Scientist: The target is a SEL1-like repeat protein from Alphaproteobacteria: MLKSIIRNSILSVGLFMTIGSLANASTHDMIPNIDDQKIVDFEYFERKQDRCLEAFSRSEFEVAFAICTPLAKIGFRDAQLVTGLLYAYGEGTDKNLQRAKIWLMEALKNGREDAAQALSEFGMD

The starting binder is a nanobody, numbered sequentially rather than by an antibody scheme: QVQLVEYGGGSVQAGGYLRLSCVASGSVSSILNRGWYRQAPGKERELVASIFYFNITYYADSVKGRFTISRDNAKNTVYLQMNSLKPEDTAVYYCAARLKREKRRYYWGQGTQVTVSS

Computed backbone of the complex, before any changes:
């Protein structure tokens, strides 16, 4: 039985992937353990995203940059927006408007429509 | 300069609900975010939820699924809808703001008491 598939960038929106080895016999051993790994990966990345947003919310900008940037690189749109803002403000990293634009555009592409407001505010659109 | 006033605190039974309001005045267009913090007696003030001017939200694990933060820009107001309240939610709730040009400085309201009885 084919289960719902969660792409890495979509995983940040909390969609679900399913079952592990319980249906291992459906195609004679081709049922992957991947569903258990995706469930663990989902919880791990959800916690990392929470820490990214918490650090940003607490003005712990160096910590926010360290946590949010790897998440942004693997496609998590909230982390892309935060990373873009950190570059735009020069908080937690040196100010870099070119990198800020890249990350804000990625967040917008991935469904963060409010990244358009940040792009406009910094004159990047 | 930003001034914040909290409304909506009170006493409720466990399982009840309250809605807090944080009304901002002054340089409201400069607000980067607003957050709700709470402090129970003998405990450190903790971040409960926050919302940015671009609608990124954060929730502490202890309130996820029960509390919702929202913003009404026309009224310069941020709300905290608190559902399924527990005695552990008893605290003084403070609204805090940070400005885009003073991101490390907190502006605080006076706080509002929330008491949840068993």
């Amino acid at each position: 039985m084919l289960k719902s598939i969660i792409r890495n960038s979509i995983l940040s929106v909390g969609l679900f992937m399913t079952i592990g080895s319980l249906a291992n016999a459906s195609t004679h051993d081709m049922i992957p353990n991947i569903d258990d790994q995706k469930i663990v990966d989902f919880e791990y990345f959800e916690r990392k995203q929470d820490r990214c947003l918490e650090a940003f919310s607490r003005s712990e900008f160096e910590v926010a940059f360290a946590i949010c940037t790897p998440l942004a690189k693997i496609g998590f749109r909230d982390a892309q927006l935060v990373t873009g803002l950190l570059y735009a403000y020069g908080e937690g990293t040196d100010k870099n408007l070119q990198r800020a634009k890249i990350w804000l555009m990625e967040a917008l592409k991935n469904g963060r429509e409010d990244a358009a407001q940040a792009l406009s505010e910094f004159g990047m659109d | 300069q930003v001034q914040l006033v909290e409304y909506g605190g009170g006493s409720v039974q466990a399982g009840g609900y309250l809605r807090l309001s944080c009304v901002a005045s002054g340089s409201v267009s400069s607000i980067l975010n607003r957050g709700w913090y709470r402090q129970a007696p003998g405990k450190e003030r903790e971040l409960v939820a926050s919302i940015f001017y671009f609608n990124i939200t954060y929730y502490a694990d202890s309130v996820k699924g029960r509390f919702t933060i929202s913003r009404d820009n026309a009224k310069n107001t941020v709300y905290l809808q608190m559902n399924s309240l527990k005695p552990e939610d008893t605290a003084v709730y403070y609204c805090a703001a940070r400005l885009k040009r003073e991101k490390r400085r907190y502006y605080w309201g006076q706080g509002t008491q929330v008491t949840v009885s068993s």

Where do they meet?

Colleague: On a mostly helical surface. CDR2 lies against target Leu53, Phe56, Leu81 and Leu85, while CDR3 reaches target Ser59, Phe61, Tyr89 and Glu91. Every structure and outcome here is a computed prediction, not a laboratory measurement.

Scientist: Does Y53R give this binder better predicted affinity?

Colleague: Yes, better predicted affinity. In CDR2, tyrosine's hydrogen bonds to target Tyr89 and Glu121 give way to a salt bridge with Glu121, and binder Asn55 gains a hydrogen bond to target Asp114. Positive charge probably suits this acidic patch. This candidate becomes the baseline.

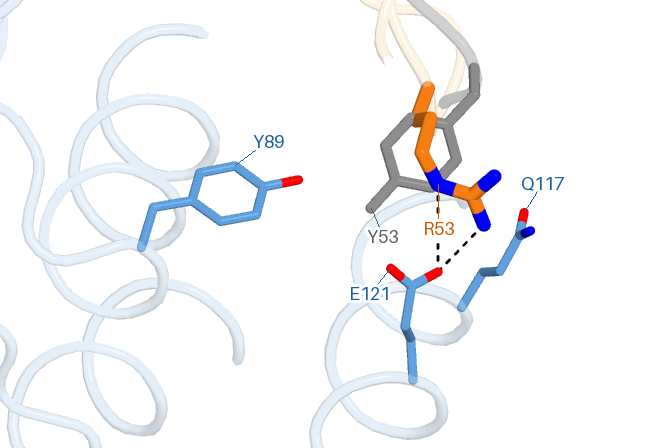
Y53R beside target Tyr89, Gln117 and Glu121, with the old side chain gray, the new orange and target residues blue. Throughout, dashed lines are the polar contacts of just the one model drawn; the text counts only contacts that most of the models share.

Scientist: Does L32F/S50P/R53L improve modelled binding?

Colleague: No, it makes modelled binding far worse. Phe32 in CDR1 touches more target aromatics, but the binder loses Ser50's hydrogen bond to target Ser57 and Arg53's salt bridge. Those polar losses may outweigh the added packing.

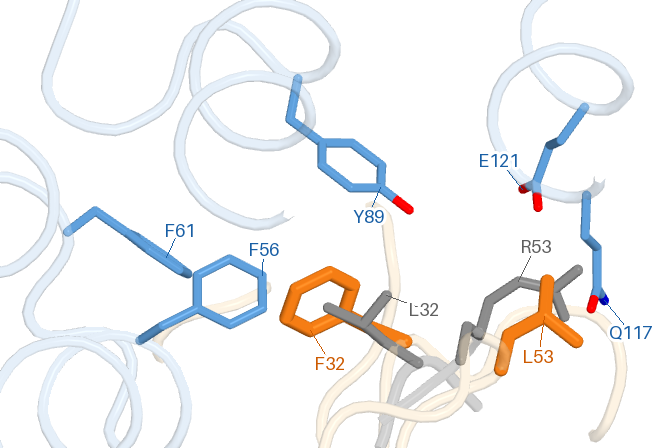
L32F and R53L with target Phe56, Phe61, Tyr89 and Glu121.

Scientist: What would you expect from F54Y/K103I/R104F?

Colleague: Expect much weaker binding, likely. Binder Tyr54 adds a hydrogen bond to target Glu121, but CDR3 gives up position 103's backbone hydrogen bond to target Ser59 and position 104's salt bridge with target Glu91.

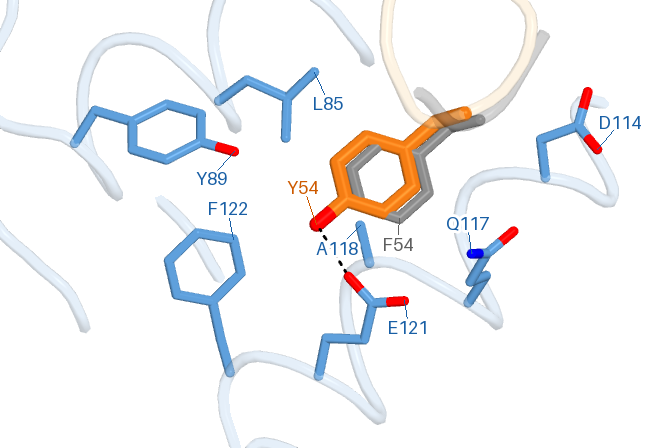
F54Y among target Leu85, Gln117, Ala118 and Glu121.

Scientist: Does F52P/Y58F/Y106P give better computed affinity than the baseline?

Colleague: No, far poorer computed affinity. The original aromatics touch target Phe56, Leu53, Glu54 and Arg58. The candidate cannot be placed reliably, so backbone distortion by the prolines is only a guess.

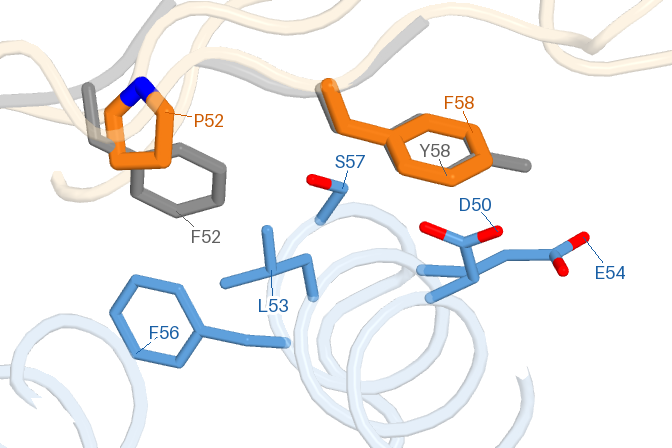
Y58F and F52P near target Leu53, Glu54 and Phe56.

Scientist: Does K100E/K103M improve predicted binding?

Colleague: Yes, it is predicted to. In CDR3, Met103 keeps the backbone bond to target Ser59 and the packing against Phe61 and Tyr89, while position 100 has no stable contact before or after. Methionine may suit those rings, though either substitution could be responsible. Both enter the baseline.

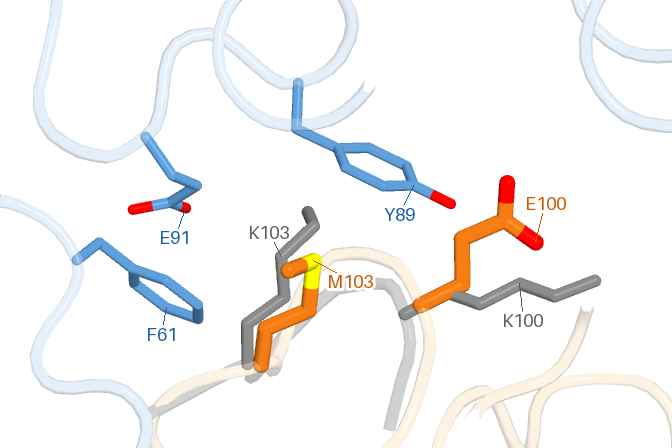
K103M and K100E with target Phe61, Tyr89 and Glu91.

Scientist: What should I expect from I56G?

Colleague: Expect much weaker binding. Ile56 in CDR2 nestles against target Phe56, Leu81 and Val82. Glycine has no side chain to put there, and the binder shifts, suggesting that isoleucine is a hydrophobic anchor.

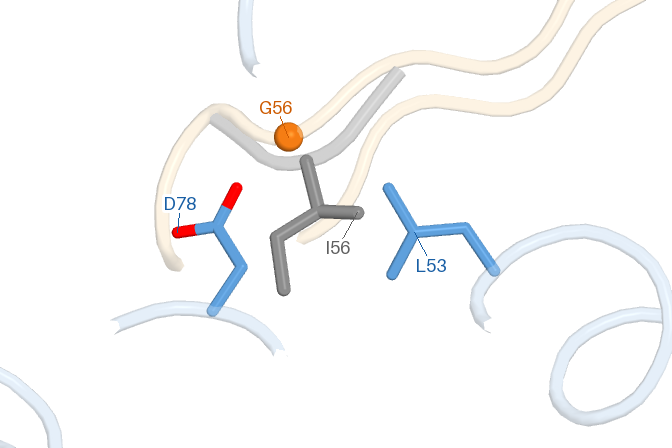
I56G near target Leu53 and Asp78, with the old binder overlaid on the new pose.

Scientist: Does M103Y give better predicted affinity?

Colleague: No, poorer predicted affinity. Tyrosine hydrogen-bonds to target Glu91 but loses the backbone bond to Ser59, and binder Arg104 loses its salt bridges with target Glu62 and Glu91. The ring may unseat the loop.

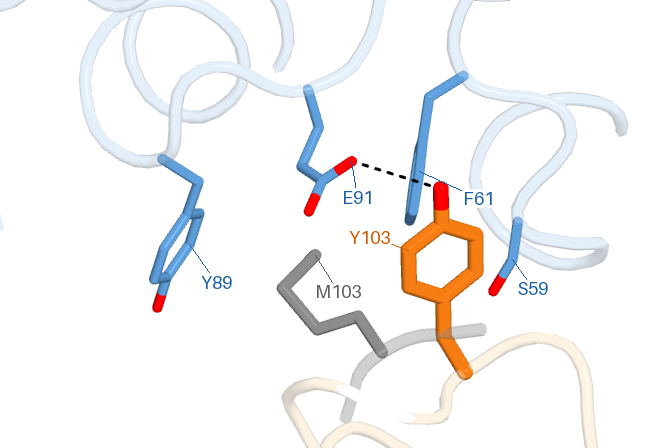
M103Y with target Ser59, Phe61, Tyr89 and Glu91.

Scientist: Does I56Y/Y58R improve modelled binding?

Colleague: No, modelled binding is far worse. This replaces the apparent anchor and the ring resting on target Leu53 and Glu54. No dependable arrangement emerges, so there are no new contacts to interpret.

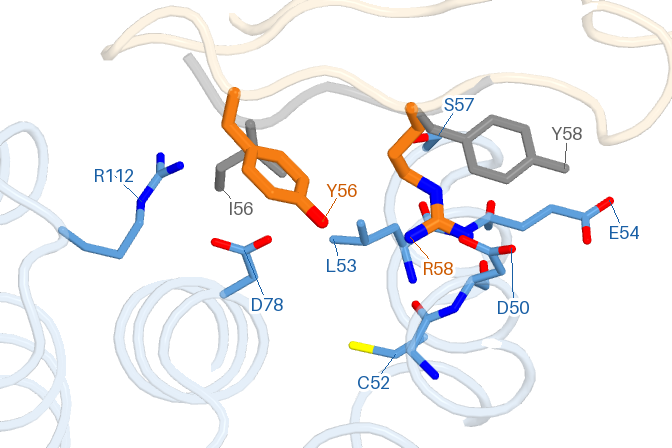
I56Y/Y58R laid onto the earlier pose, near target Leu53, Glu54 and Asp78.

Scientist: What would you expect with R53N/I56W?

Colleague: Expect much weaker binding, likely. Asparagine cannot form arginine's salt bridge with target Glu121, and tryptophan may overfill isoleucine's place. That is conjecture, since the binder's placement is uncertain.

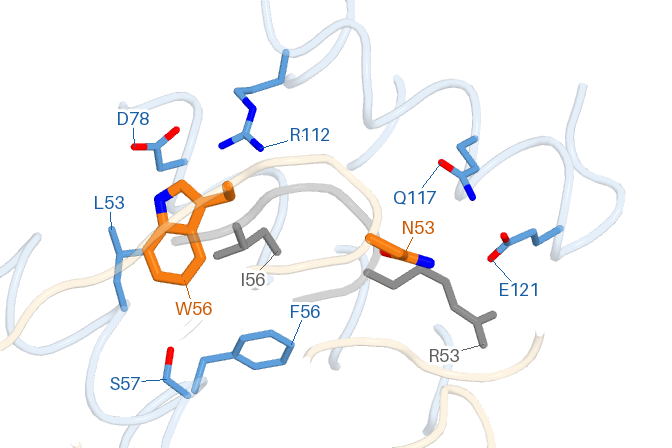
I56W and R53N with target Leu53, Phe56 and Glu121.

Scientist: Does F52V/F54V give better computed affinity?

Colleague: No, far poorer computed affinity. Binder Val52 still touches target Phe56, but position 54 trades target Leu85, Gln117, Ala118, Glu121 and a backbone bond to Arg112 for contact with Asp114. The binder moves, perhaps because valines fill too little space.

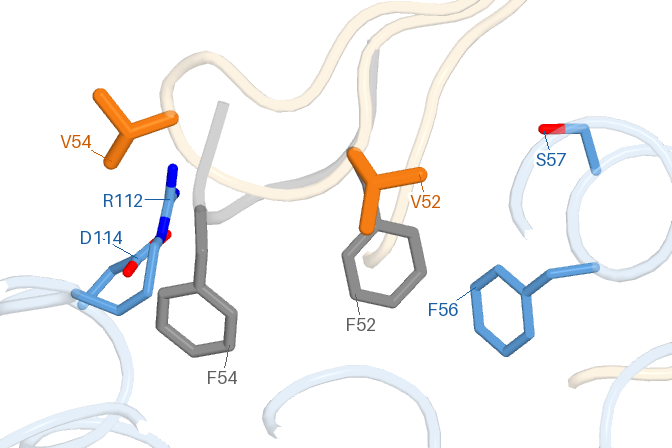
F54V and F52V near target Phe56, Arg112 and Asp114, with the old binder overlaid on the new pose.

Scientist: Does F54H/N55R/Y58H improve predicted binding?

Colleague: No, it makes predicted binding far worse. The histidines retain most contacts, and binder Arg55 forms a salt bridge with target Asp114. Binder Ile56 slips off target Val82, but the contacts hardly explain so large a drop.

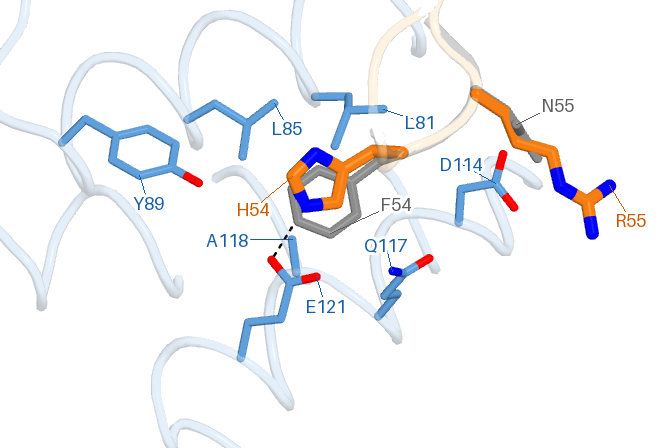
F54H and N55R with target Leu85, Asp114 and Glu121.

Scientist: What would you expect if L32E/R98K/M103V were applied?

Colleague: Expect much weaker binding. Binder positions 32 and 103 both let go of target Tyr89, position 98 loses hydrogen bonds to target Ser57 and Ser59, and binder Arg104 loses its salt bridges. The blame could be shared.

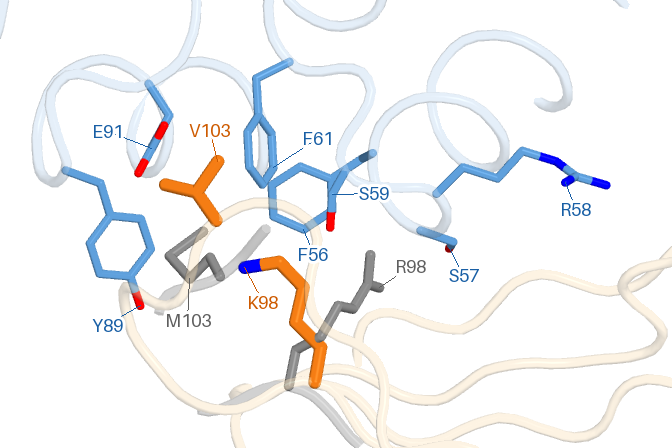
R98K and M103V with target Ser57, Ser59, Phe61 and Tyr89.

Scientist: Does M103R give better predicted affinity?

Colleague: No, about equal predicted affinity, so methionine stays. Arginine preserves the backbone bond and aromatic packing, adding a salt bridge with target Glu91 and a hydrogen bond to Tyr89's backbone. A long, flexible shape seems to matter more than charge.

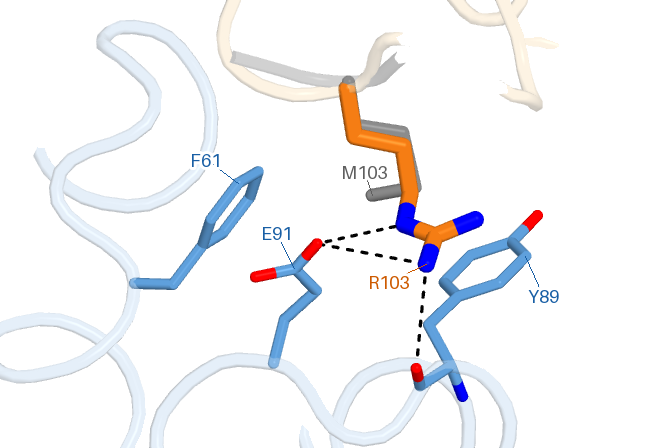
M103R beside target Phe61, Tyr89 and Glu91.

Scientist: Does F54W/T57I/R98L improve modelled binding?

Colleague: Yes, modelled binding improves. Binder Trp54 extends the ring's packing to target Tyr89 and hydrogen-bonds to Glu121. Position 57 still only grazes target Leu53. Position 98 loses its hydrogen bonds, while binder Tyr106 gains one to target Ser57's backbone. Tryptophan is a plausible contributor, but its effect isn't isolated. All three join the baseline.

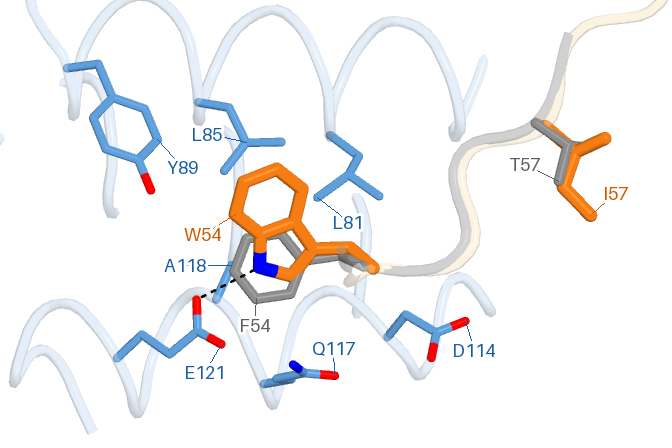
F54W and T57I with target Leu85, Tyr89, Gln117 and Glu121.

Scientist: What would you expect from N33R?

Colleague: Expect weaker binding, likely. This CDR1 asparagine only brushes target Ser57, whereas arginine rests against it and hydrogen-bonds to its backbone. The added contacts leave the decline unexplained.

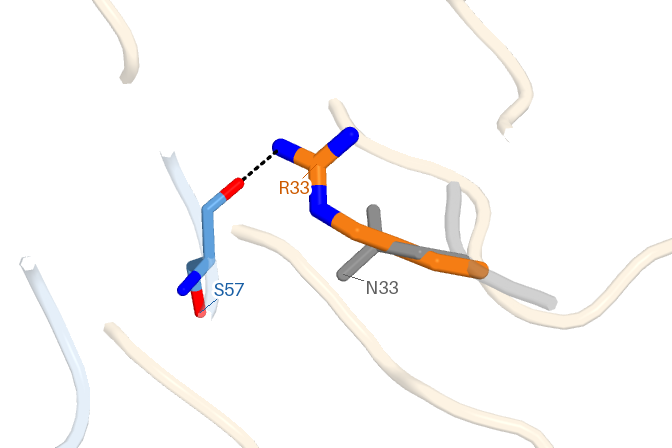
N33R beside target Ser57.

Scientist: Does W54V/I57V give better computed affinity?

Colleague: No, far poorer computed affinity. Binder Val54 merely skims the surface tryptophan covers, and binder Asn55 loses target Asp114. Position 57 remains peripheral, so the missing ring is the likelier cause.

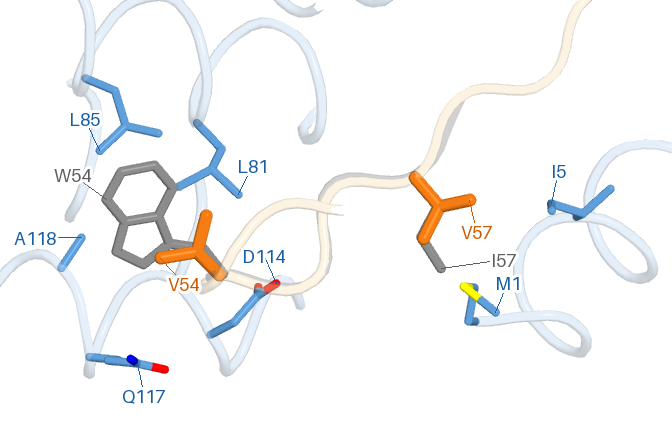
W54V/I57V with target Leu81, Leu85, Asp114 and Gln117.

Scientist: Does S50T/I56Y improve predicted binding?

Colleague: No, predicted binding is far worse. Position 50 loses its hydrogen bond to target Ser57. Tyrosine still reaches target Phe56 and Leu81, but the binder shifts, breaking its Arg53 salt bridge and its Trp54 backbone bond to target Arg112. The extra bulk may displace CDR2.

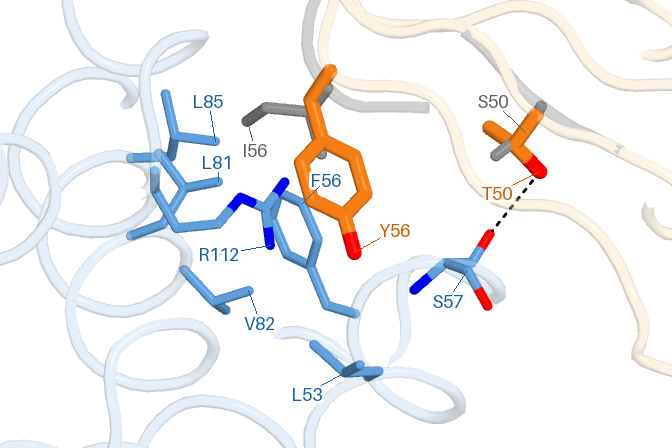
I56Y and S50T near target Phe56, Ser57 and Leu81, with the old binder overlaid on the new pose.

Scientist: What should I expect from F52Y/W54F/Y106F?

Colleague: Expect roughly unchanged binding, so the baseline stands. Hydrogen bonds to target Glu121 and Ser57 disappear, but the three new rings still cover target Phe56, Leu85 and Arg58, respectively. Aromatic packing may matter more than those bonds.

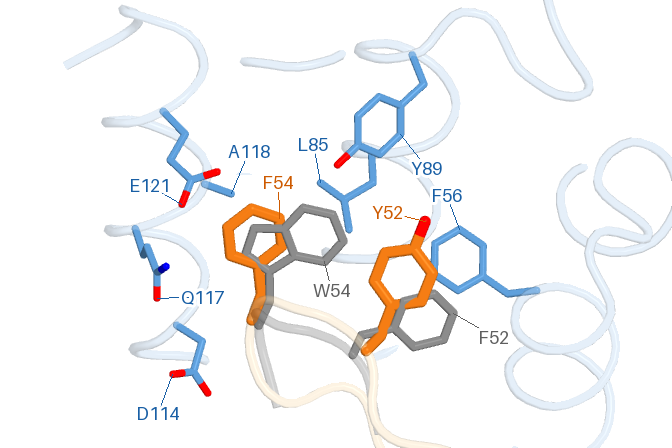
W54F and F52Y with target Phe56, Leu85, Tyr89 and Glu121.

Scientist: Which design comes out best overall?

Colleague: The one carrying Y53R/F54W/T57I/R98L/K100E/K103M, which has a confidently modelled interface and is predicted to bind far better than the start: QVQLVEYGGGSVQAGGYLRLSCVASGSVSSILNRGWYRQAPGKERELVASIFRWNIIYYADSVKGRFTISRDNAKNTVYLQMNSLKPEDTAVYYCAALLEREMRRYYWGQGTQVTVSS

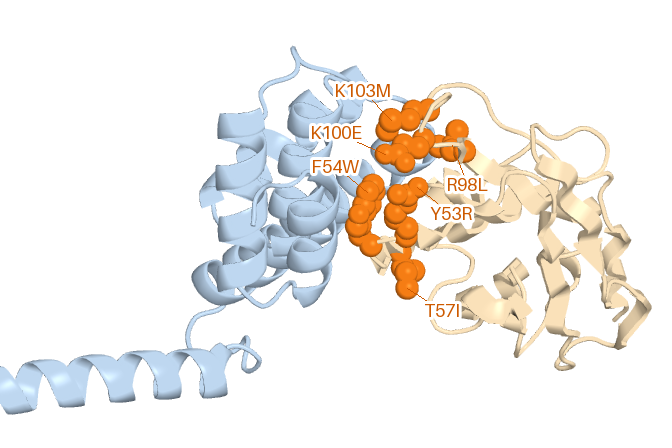
The whole final complex, with the target pale blue, the binder pale orange and side chains that differ from the start as orange spheres.

Scientist: So what does this target want from a binder?

Colleague: The predictions favor a closely fitted, hydrophobic CDR2 with polar edges. That means isoleucine at 56 against target Phe56, Leu81 and Val82, tryptophan or phenylalanine at 54 against target Leu85, and aromatics at 52 and 58. Around them, binder Arg53 pairs with target Glu121, binder Asn55 with target Asp114, and binder Ser50 with target Ser57.

In CDR3, they favor a long, flexible residue at 103, such as methionine or arginine, lying across target Phe61 and Tyr89 with its backbone bonded to Ser59. Next to it, binder Arg104 bridges to target Glu62 and Glu91, and a ring at 106 covers target Arg58.

Single substitutions argue against glycine at 56, tyrosine at 103 and arginine at 33. Combined ones argue, less directly, against large rings at 56, valine at 54, beta-branched residues at 103 and prolines at contact positions. An added hydrogen bond or salt bridge is no assurance of better predicted binding, especially when existing packing is disturbed.